User: I want to learn what makes a binder better against this target, one change at a time. The target is a phosphopantetheine-binding protein from Streptomycetaceae: MDATPSSTPDPTAPGADGGPAGSREETLCALFAEVLGVPHVGPHDDFFALGGHSLSAIRLLVRIRGVLGAEPPIKDVFEHPTPAALARRLGAEAGEGDRRAALTPMARPERPCGM
The starting parent is a 91-residue minibinder: PLFDFEKYPHFFMLLWVVDSNGKETFLPIDSKKYNKKEVFKGLRRLIRLVDEDKNAEPYVFIQAGGERFLMNLTKKQFKEFIKELKKKLNQ

Co-folded model of the target and the binder:
Amino acid sequence: MDATPSSTPDPTAPGADGGPAGSREETLCALFAEVLGVPHVGPHDDFFALGGHSLSAIRLLVRIRGVLGAEPPIKDVFEHPTPAALARRLGAEAGEGDRRAALTPMARPERPCGM
Amino acid sequence: PLFDFEKYPHFFMLLWVVDSNGKETFLPIDSKKYNKKEVFKGLRRLIRLVDEDKNAEPYVFIQAGGERFLMNLTKKQFKEFIKELKKKLNQ
Repeated sequence: MDATPSSTPDPTAPGADGGPAGSREETLCALFAEVLGVPHVGPHDDFFALGGHSLSAIRLLVRIRGVLGAEPPIKDVFEHPTPAALARRLGAEAGEGDRRAALTPMARPERPCGM
Repeated sequence: PLFDFEKYPHFFMLLWVVDSNGKETFLPIDSKKYNKKEVFKGLRRLIRLVDEDKNAEPYVFIQAGGERFLMNLTKKQFKEFIKELKKKLNQ
């Protein structure tokens, strides 16, 4: 049993997956650390448990927009407060190059009958 | 009351409104360090946004006592919450 490299608790998914979600996760770890003023943030570290609050969450949103090009609603940060969870949320919501998210402009989902 | 300000005298709070175009307008409040005049101005702006847009969606996030509260409020509840918050901030 290779000793887990001392600080890696998830031996199967160290972010070497090469997928966009892994890259978003690594970027979010860095953005969390930047906004919180801490040297390191792991993919399962909770933004608010590390000292994040309302104003820093807004700053995080601005950084996500600028670095990842995503525009999540701020409630996503509150509901998915770890880099891993938020990265998955951004992948599902943004549908980067994926038709699954753009099938219906949500502005028009009226009741089809009875109108 | 929508939030127990006596149980949680210190809080970080974000109030915000999402308009019908998805645009978010934020008002962050730190109970320990805030400008009362600017906060009340921001509260009036948020009330105006919900009054002017029938599809506006108001929200409140509160971090207090190691707990987190996220509330998607009706416009009536949001105005009621702001009334309670103003009482707290005027103490």
Where does the binder sit?

Advisor: It lies across two target helices and the loops beside them. Strand 1 of the binder brings F12 to the target's H53, L14 to S54, I58, I74 and F78, and W16 to I74, K75 and F78. On strand 2, E24 meets P73 and hydrogen-bonds to the backbone of I74, while F26 and P28 cover I58. Strand 3 adds Y59 on K75, F61 on F48 and F78, and Q63 on F48 and the backbone of G52. On strand 4, R68 pairs with D46 and touches F48, and L70 rests on F78 and E79. Carrier proteins of this family hold their cargo on a phosphopantetheine arm attached to a conserved serine. No binding has been measured here: the structures and the outcomes are all computed.

User: Step 1 makes two swaps, F26->V on strand 2 and Y59->Q on strand 3. How does the pair do?

Advisor: It is a far poorer predicted binder, so the parent stays. F26 lies against the target's I58 and I74, and Y59 against K75; with both changed, the model no longer places the binder with confidence. Valine is smaller than phenylalanine, so it probably covers less of the greasy I58 and I74 surface. The two swaps came together, so neither can be blamed alone.

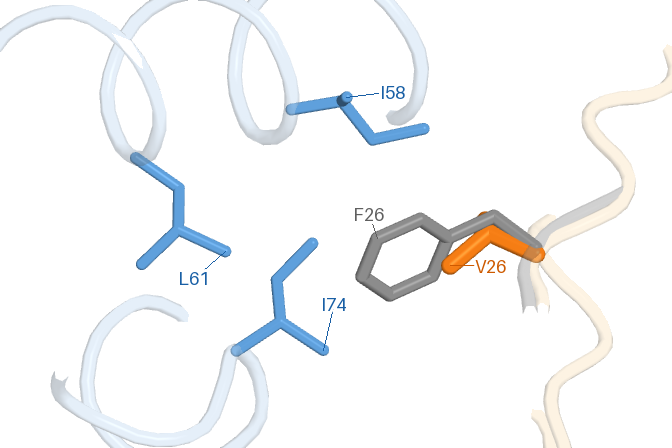
F26->V laid onto the parent's pose, with the old side chain gray, the new one orange, and the target's I58, L61 and I74 blue. The close-ups each come from a single predicted structure, whose polar contacts are dashed; some don't hold up in repeat predictions, and the text doesn't count them.

User: Step 2 goes back to that parent and tries L14->I on strand 1 with Y59->F on strand 3. What happens?

Advisor: This pair, too, is a far poorer predicted binder, and the parent is kept. L14 touches S54, I58, I74 and F78, and its backbone hydrogen-bonds to S54. No trustworthy placement comes back for the variant, so there are no new contacts to compare. Both swaps are mild, and the parent's contacts don't explain so large a drop.

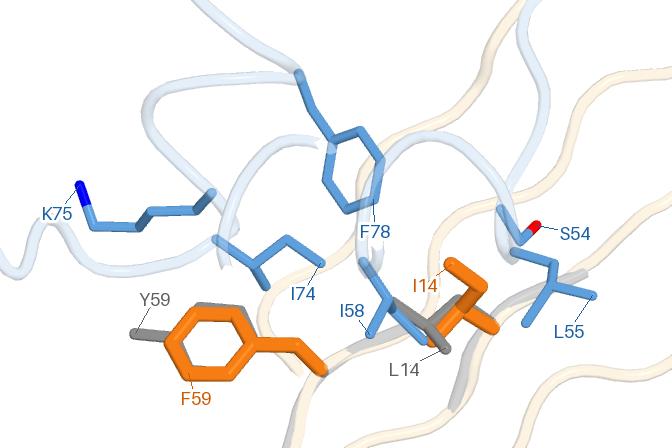
L14->I and Y59->F laid onto the parent's pose, near the target's S54, L55, I58, I74, K75 and F78.

User: Step 3, same parent: L14->W and F26->M, neighbours on strands 1 and 2. Better or poorer?

Advisor: Far poorer as a predicted binder; the parent doesn't change. Both residues sit over the target's I58 and I74, and L14 also reaches S54 and F78. The predicted complex loses its confident arrangement. Tryptophan is much bulkier than leucine, so crowding is a plausible cause, though F26->M may share the blame.

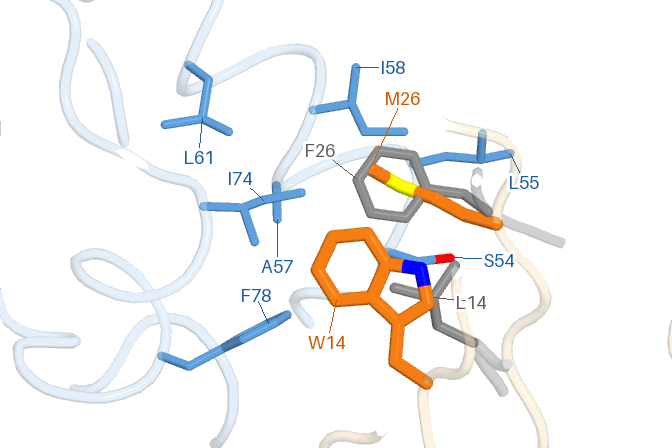
L14->W and F26->M, with the target's S54, L55, A57, I58, L61, I74 and F78.

User: Step 4 stays on strand 1 of the same parent, with L14->S and W16->V. What does that do?

Advisor: The parent survives again, because this version is a far poorer predicted binder. L14 and W16 together cover I74 and F78, with W16 also on K75. After the swaps, the model can't settle where the binder goes. Serine is small and polar and valine is much smaller than tryptophan, so the likely loss is nonpolar cover over I74 and F78.

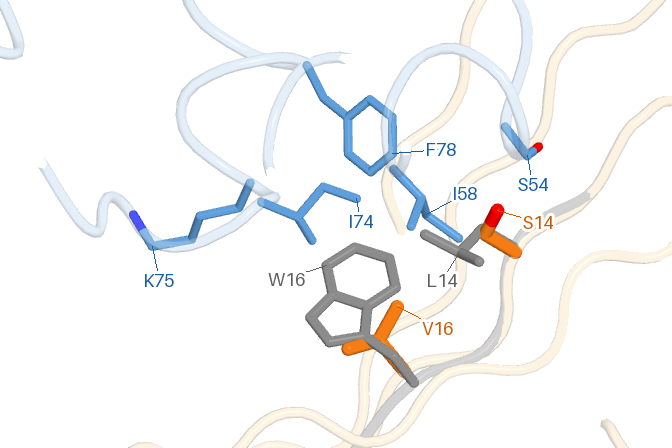
L14->S and W16->V laid onto the parent's pose, near the target's S54, I58, I74, K75 and F78.

User: Step 5 tries E24->R on strand 2 and L70->Y on strand 4, still on that parent. How does it compare?

Advisor: It is a far poorer predicted binder and is dropped. E24 touches P73 and its side chain hydrogen-bonds to the backbone of I74; L70 sits on F78 and E79. Neither replacement has a reliable modelled position. E24->R turns a negative charge positive, which may cost that hydrogen bond, but L70->Y changes at the same time.

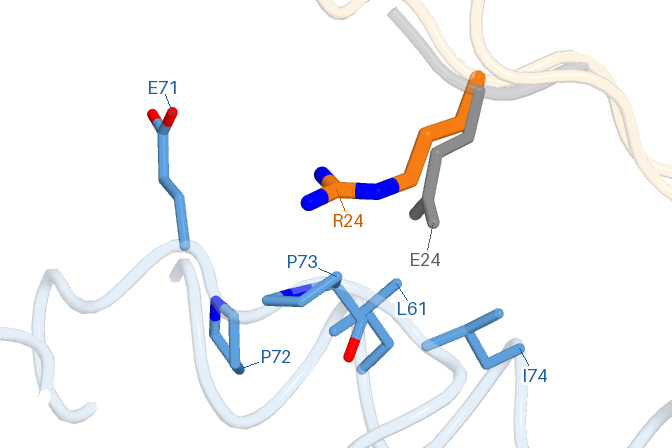
E24->R laid onto the parent's pose, near the target's L61, E71, P72, P73 and I74.

User: Step 6 puts two swaps on strand 3 of the same parent, Y59->D and Q63->N. And the outcome?

Advisor: Once more the parent holds, as the variant is a far poorer predicted binder. Y59 covers the target's K75, while Q63 touches F48 and hydrogen-bonds to the backbone of G52. No dependable pose emerges with D59 and N63. Asparagine has the same amide group as glutamine on a shorter side chain, so it may fall short of G52; the part played by Y59->D is unknown.

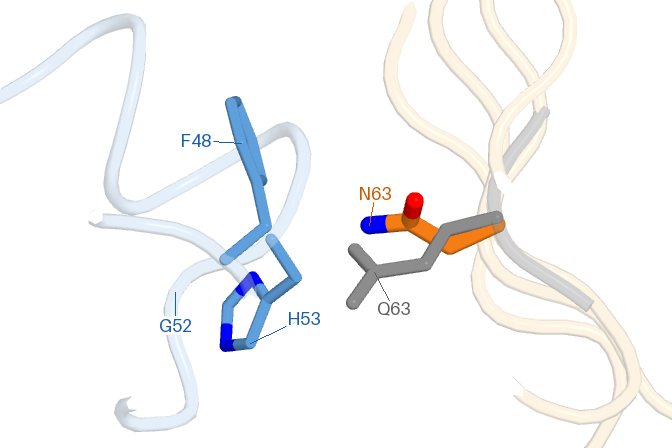
Q63->N laid onto the parent's pose, near the target's F48, G52 and H53.

User: Step 7 moves away from the interface: P1->Q in the loop at the start of the chain, and L43->F in helix 1. Does that matter?

Advisor: Yes, it is a better predicted binder, and both swaps carry forward into a new parent. Neither residue has a steady contact with the target before or after. The binder's pose shifts, and L14 now rests on I74 and F78 without its former contacts to S54 and I58. The contacts don't explain the gain, and nothing separates the two swaps.

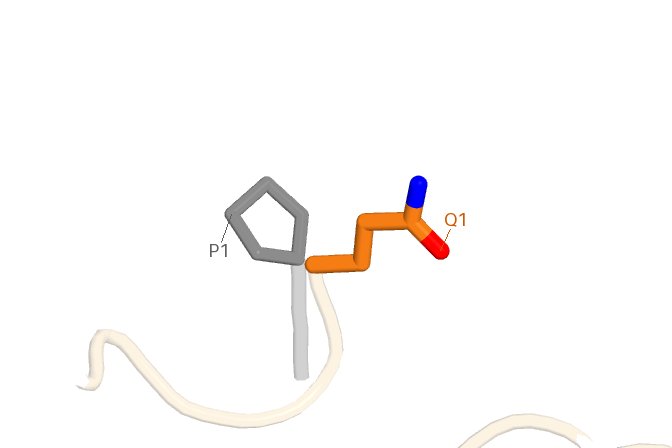
P1->Q, with no target residue close enough to be drawn.

User: Step 8 starts from this new parent, with L14->I on strand 1 and E24->D on strand 2. What do the predictions say?

Advisor: They make it a far poorer predicted binder, so the step 7 parent remains. L14 covers I74 and F78; E24 touches P73 and hydrogen-bonds to the backbone of I74. With both altered, confidence in the placement is gone. Aspartate keeps the charge of glutamate but is shorter, so reach may be the problem, unless the leucine swap is.

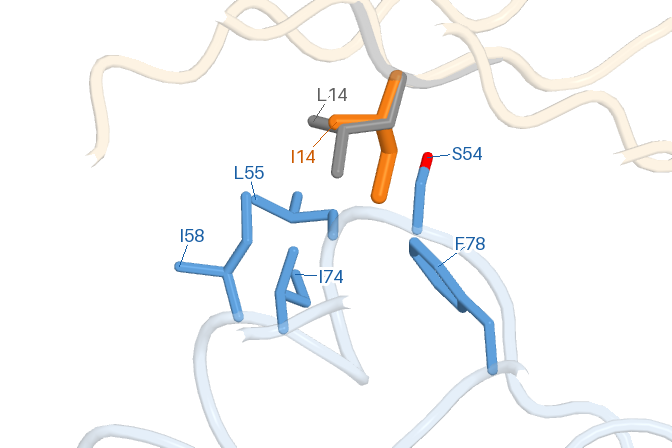
L14->I laid onto the parent's pose, near the target's S54, L55, I58, I74 and F78.

User: Step 9 keeps the step 7 parent and changes F61->L on strand 3 and R68->H on strand 4. How does it fare?

Advisor: As a predicted binder it is far poorer, and the parent stands. F61 lies between the target's F48 and F78, and R68 forms a salt bridge with D46 while also touching F48. The variant has no firm modelled pose. Histidine is shorter than arginine and often uncharged, so the pairing with D46 is probably weakened, with F61->L a possible second cause.

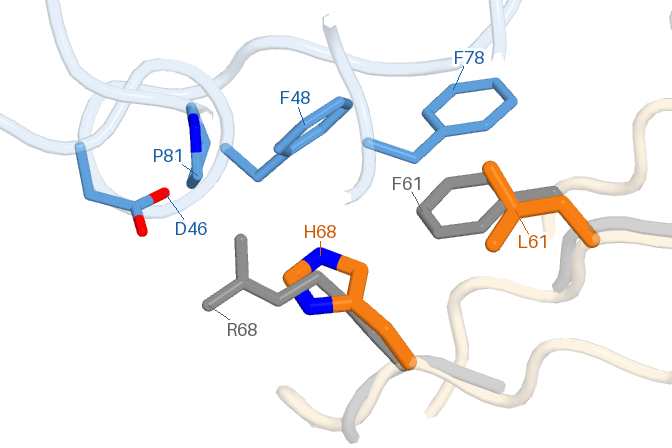
R68->H and F61->L laid onto the parent's pose, near the target's D46, F48, F78 and P81.

User: Step 10, again on the step 7 parent, pairs two strand 1 swaps, F12->D and V18->T. What is the result?

Advisor: The result is a far better predicted binder, and both swaps join the parent. F12 only touched the target's H53. D12 still touches H53, adds S54, and hydrogen-bonds to both the side chain and the backbone of S54. Aspartate can form hydrogen bonds that phenylalanine's ring cannot, which probably suits this polar spot. T18, like V18, has no steady contact, so its share is unclear. F26 also gains contact with L61.

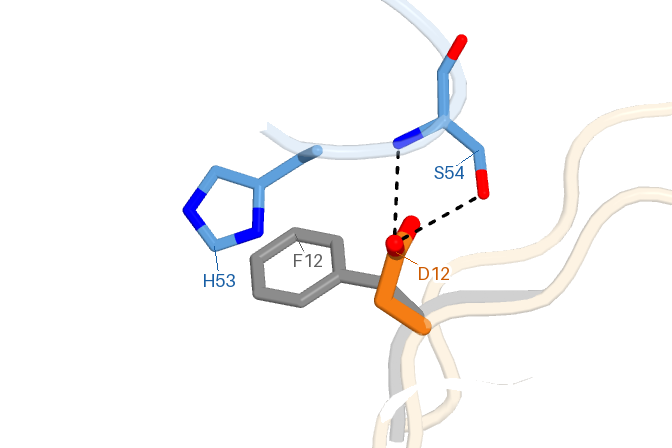
F12->D beside the target's H53 and S54.

User: Step 11 builds on the step 10 parent, with M13->Y on strand 1 and F26->I on strand 2. Does it hold up?

Advisor: No, it is a far poorer predicted binder and the parent is unchanged. In the parent, the backbone of M13 hydrogen-bonds to S54; Y13 makes only marginal contact there. F26 covers I58, L61 and I74, but I26 keeps I58 alone. The pose shifts: L14 trades I74 for I58, P28 leaves I58 and Q63 leaves F48. Isoleucine is smaller than phenylalanine, which fits the lost cover, though M13->Y may drive the shift.

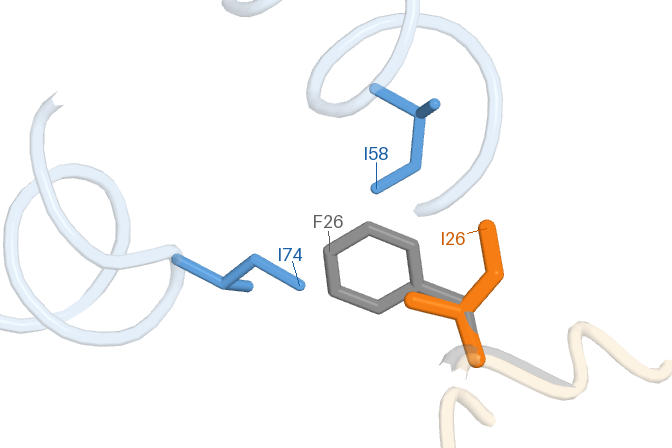
F26->I with the old binder laid onto the new pose, near the target's I58 and I74.

User: Step 12, same parent: E24->D on strand 2 and F61->T on strand 3. Where does that land?

Advisor: It lands as a far poorer predicted binder, leaving the step 10 parent in place. There, E24 forms a salt bridge with the target's R65, touches P73 and I74, and hydrogen-bonds to the backbone of I74. D24 keeps only that hydrogen bond. T61 holds F78 but loses F48, and L70 loses F78. Both new side chains are smaller, a likely reason for the thinner contact.

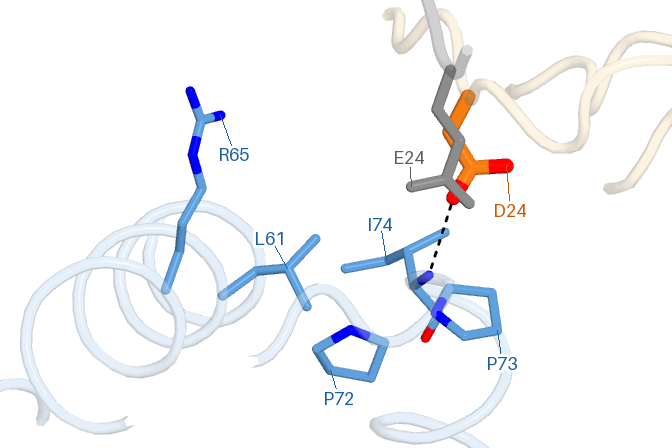
E24->D, with the target's L61, R65, P72, P73 and I74.

User: Step 13 tries L14->F on strand 1 and L70->N on strand 4 of that parent. Is the larger ring useful?

Advisor: Not in this pairing, which is a far poorer predicted binder; the parent stays. F14 keeps I74 and F78 and adds S54 and I58, so it gains contacts. N70, however, has only a faint hold on F78 and E79, the pose shifts, and F26 loses L61. Asparagine is polar and probably suits F78 less well than leucine does, but the cost of L14->F itself can't be read from this pair.

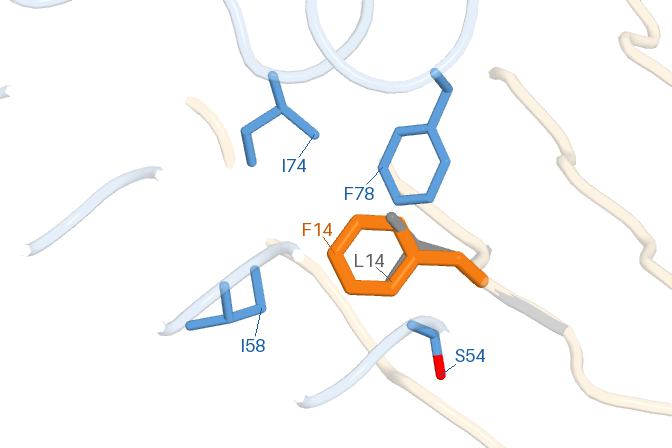
L14->F with the old binder laid onto the new pose, near the target's S54, I58, I74 and F78.

User: Step 14 changes two strand 1 positions on the same parent, D12->W and L14->K. What comes of it?

Advisor: A far poorer predicted binder comes of it, and the parent is retained. D12 supplies the hydrogen bonds to S54, and L14 covers I74 and F78. The model gives no convincing pose with W12 and K14. Lysine brings a positive charge to a nonpolar patch and tryptophan gives up the acid, so either swap could plausibly hurt.

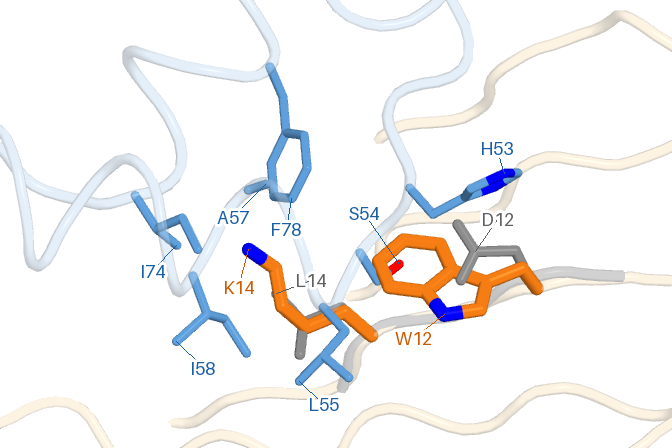
L14->K and D12->W laid onto the parent's pose, near the target's H53, S54, L55, A57, I58, I74 and F78.

User: Step 15 stays with that parent and tries D12->M on strand 1 and L70->I on strand 4. How does it do?

Advisor: The parent keeps its place, since this is a far poorer predicted binder. M12 still touches H53 but loses S54 and both hydrogen bonds, as expected of a nonpolar side chain. I70 keeps F78 and exchanges E79 for K75. Elsewhere, P28 gains L55, while F26 loses L61 and Q63 loses F48. The lost bonds are a likely part of the drop, not a proven one.

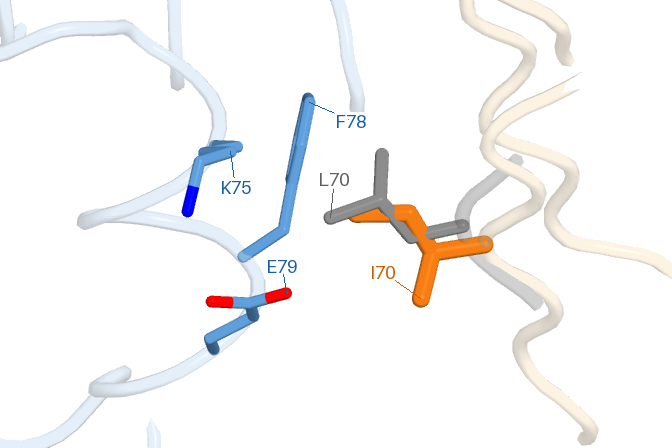
L70->I, with the target's K75, F78 and E79.

User: Step 16 revisits the same two positions on the same parent, with D12->N and L70->Y. Any different?

Advisor: It is a poorer predicted binder, though by less than the other failed pairs, and the parent stays. N12 keeps H53 and the hydrogen bonds to the side chain and backbone of S54. Y70 touches K75 and E79 but no longer F78. L14 gains S54, while Y59 loses K75 and Q63 loses F48. Asparagine is uncharged yet can still hydrogen-bond, which may be why the drop is smaller.

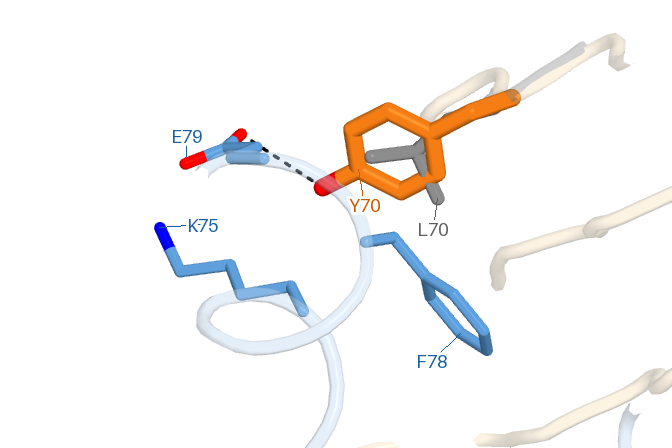
L70->Y, with the target's K75, F78 and E79.

User: Step 17, on the same parent, is L14->V on strand 1 with E24->I on strand 2. What do we see?

Advisor: We see a far poorer predicted binder, and the parent is kept. I24 still touches I74 and picks up the target's L103, but loses P73, the salt bridge with R65 and the hydrogen bond to the backbone of I74. V14 touches S54 and F78 but not I74. The pose shifts, F26 loses L61 and L70 loses F78. Isoleucine has neither charge nor hydrogen-bonding groups, so it can't replace what E24 does.

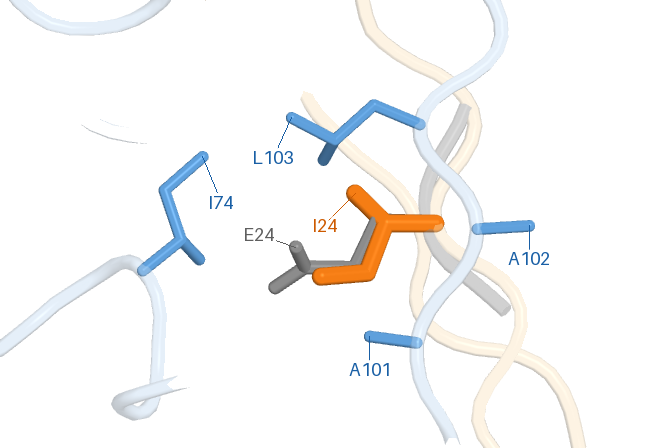
E24->I with the old binder laid onto the new pose, near the target's I74, A101, A102 and L103.

User: So which design ends up best, and what does it carry?

Advisor: The step 10 parent does. It carries P1->Q, L43->F, F12->D and V18->T, and is a far better predicted binder than the start: QLFDFEKYPHFDMLLWVTDSNGKETFLPIDSKKYNKKEVFKGFRRLIRLVDEDKNAEPYVFIQAGGERFLMNLTKKQFKEFIKELKKKLNQ

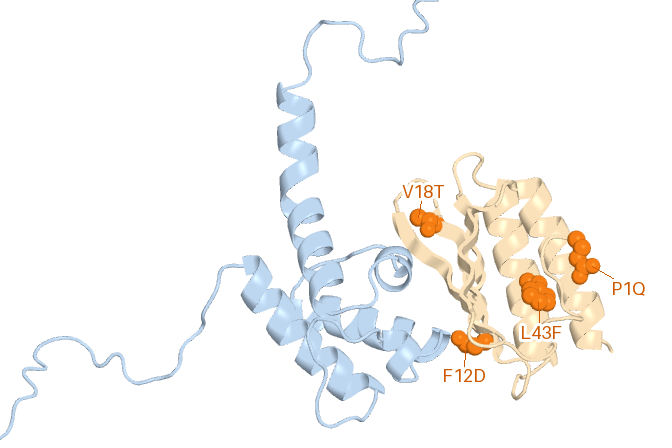
The whole final complex, target pale blue and binder pale orange, with the side chains that differ from the start as orange spheres.

User: What does this target want from a binder, then?

Advisor: The predictions favor a nonpolar centre with polar contacts around it. At the centre, L14, W16 and F26 cover the target's I58, L61, I74 and F78, with F61 on F48 and F78 and L70 on F78 and E79. These positions want large nonpolar side chains, but size alone isn't enough: at position 14, even isoleucine, phenylalanine and tryptophan sit in far poorer designs.

Around that centre, position 12 wants a small side chain that can hydrogen-bond to S54. Aspartate does best, asparagine keeps the bonds in a poorer design, and methionine loses them. Position 24 wants glutamate, with both its charge and its length, for R65 and the backbone of I74; aspartate, arginine and isoleucine all appear in far poorer designs. Q63 at G52 and R68 at D46 are also worth keeping, as is Y59 on K75, though the evidence there is thinner.

What to avoid is a charged or small polar side chain over I74 and F78, a nonpolar one facing S54, or a shortened one at position 24. Every step changed two residues, so these are leanings for single positions, not proofs. The gain from P1->Q and L43->F is a reminder that swaps away from the interface can matter too, for reasons the contacts don't show.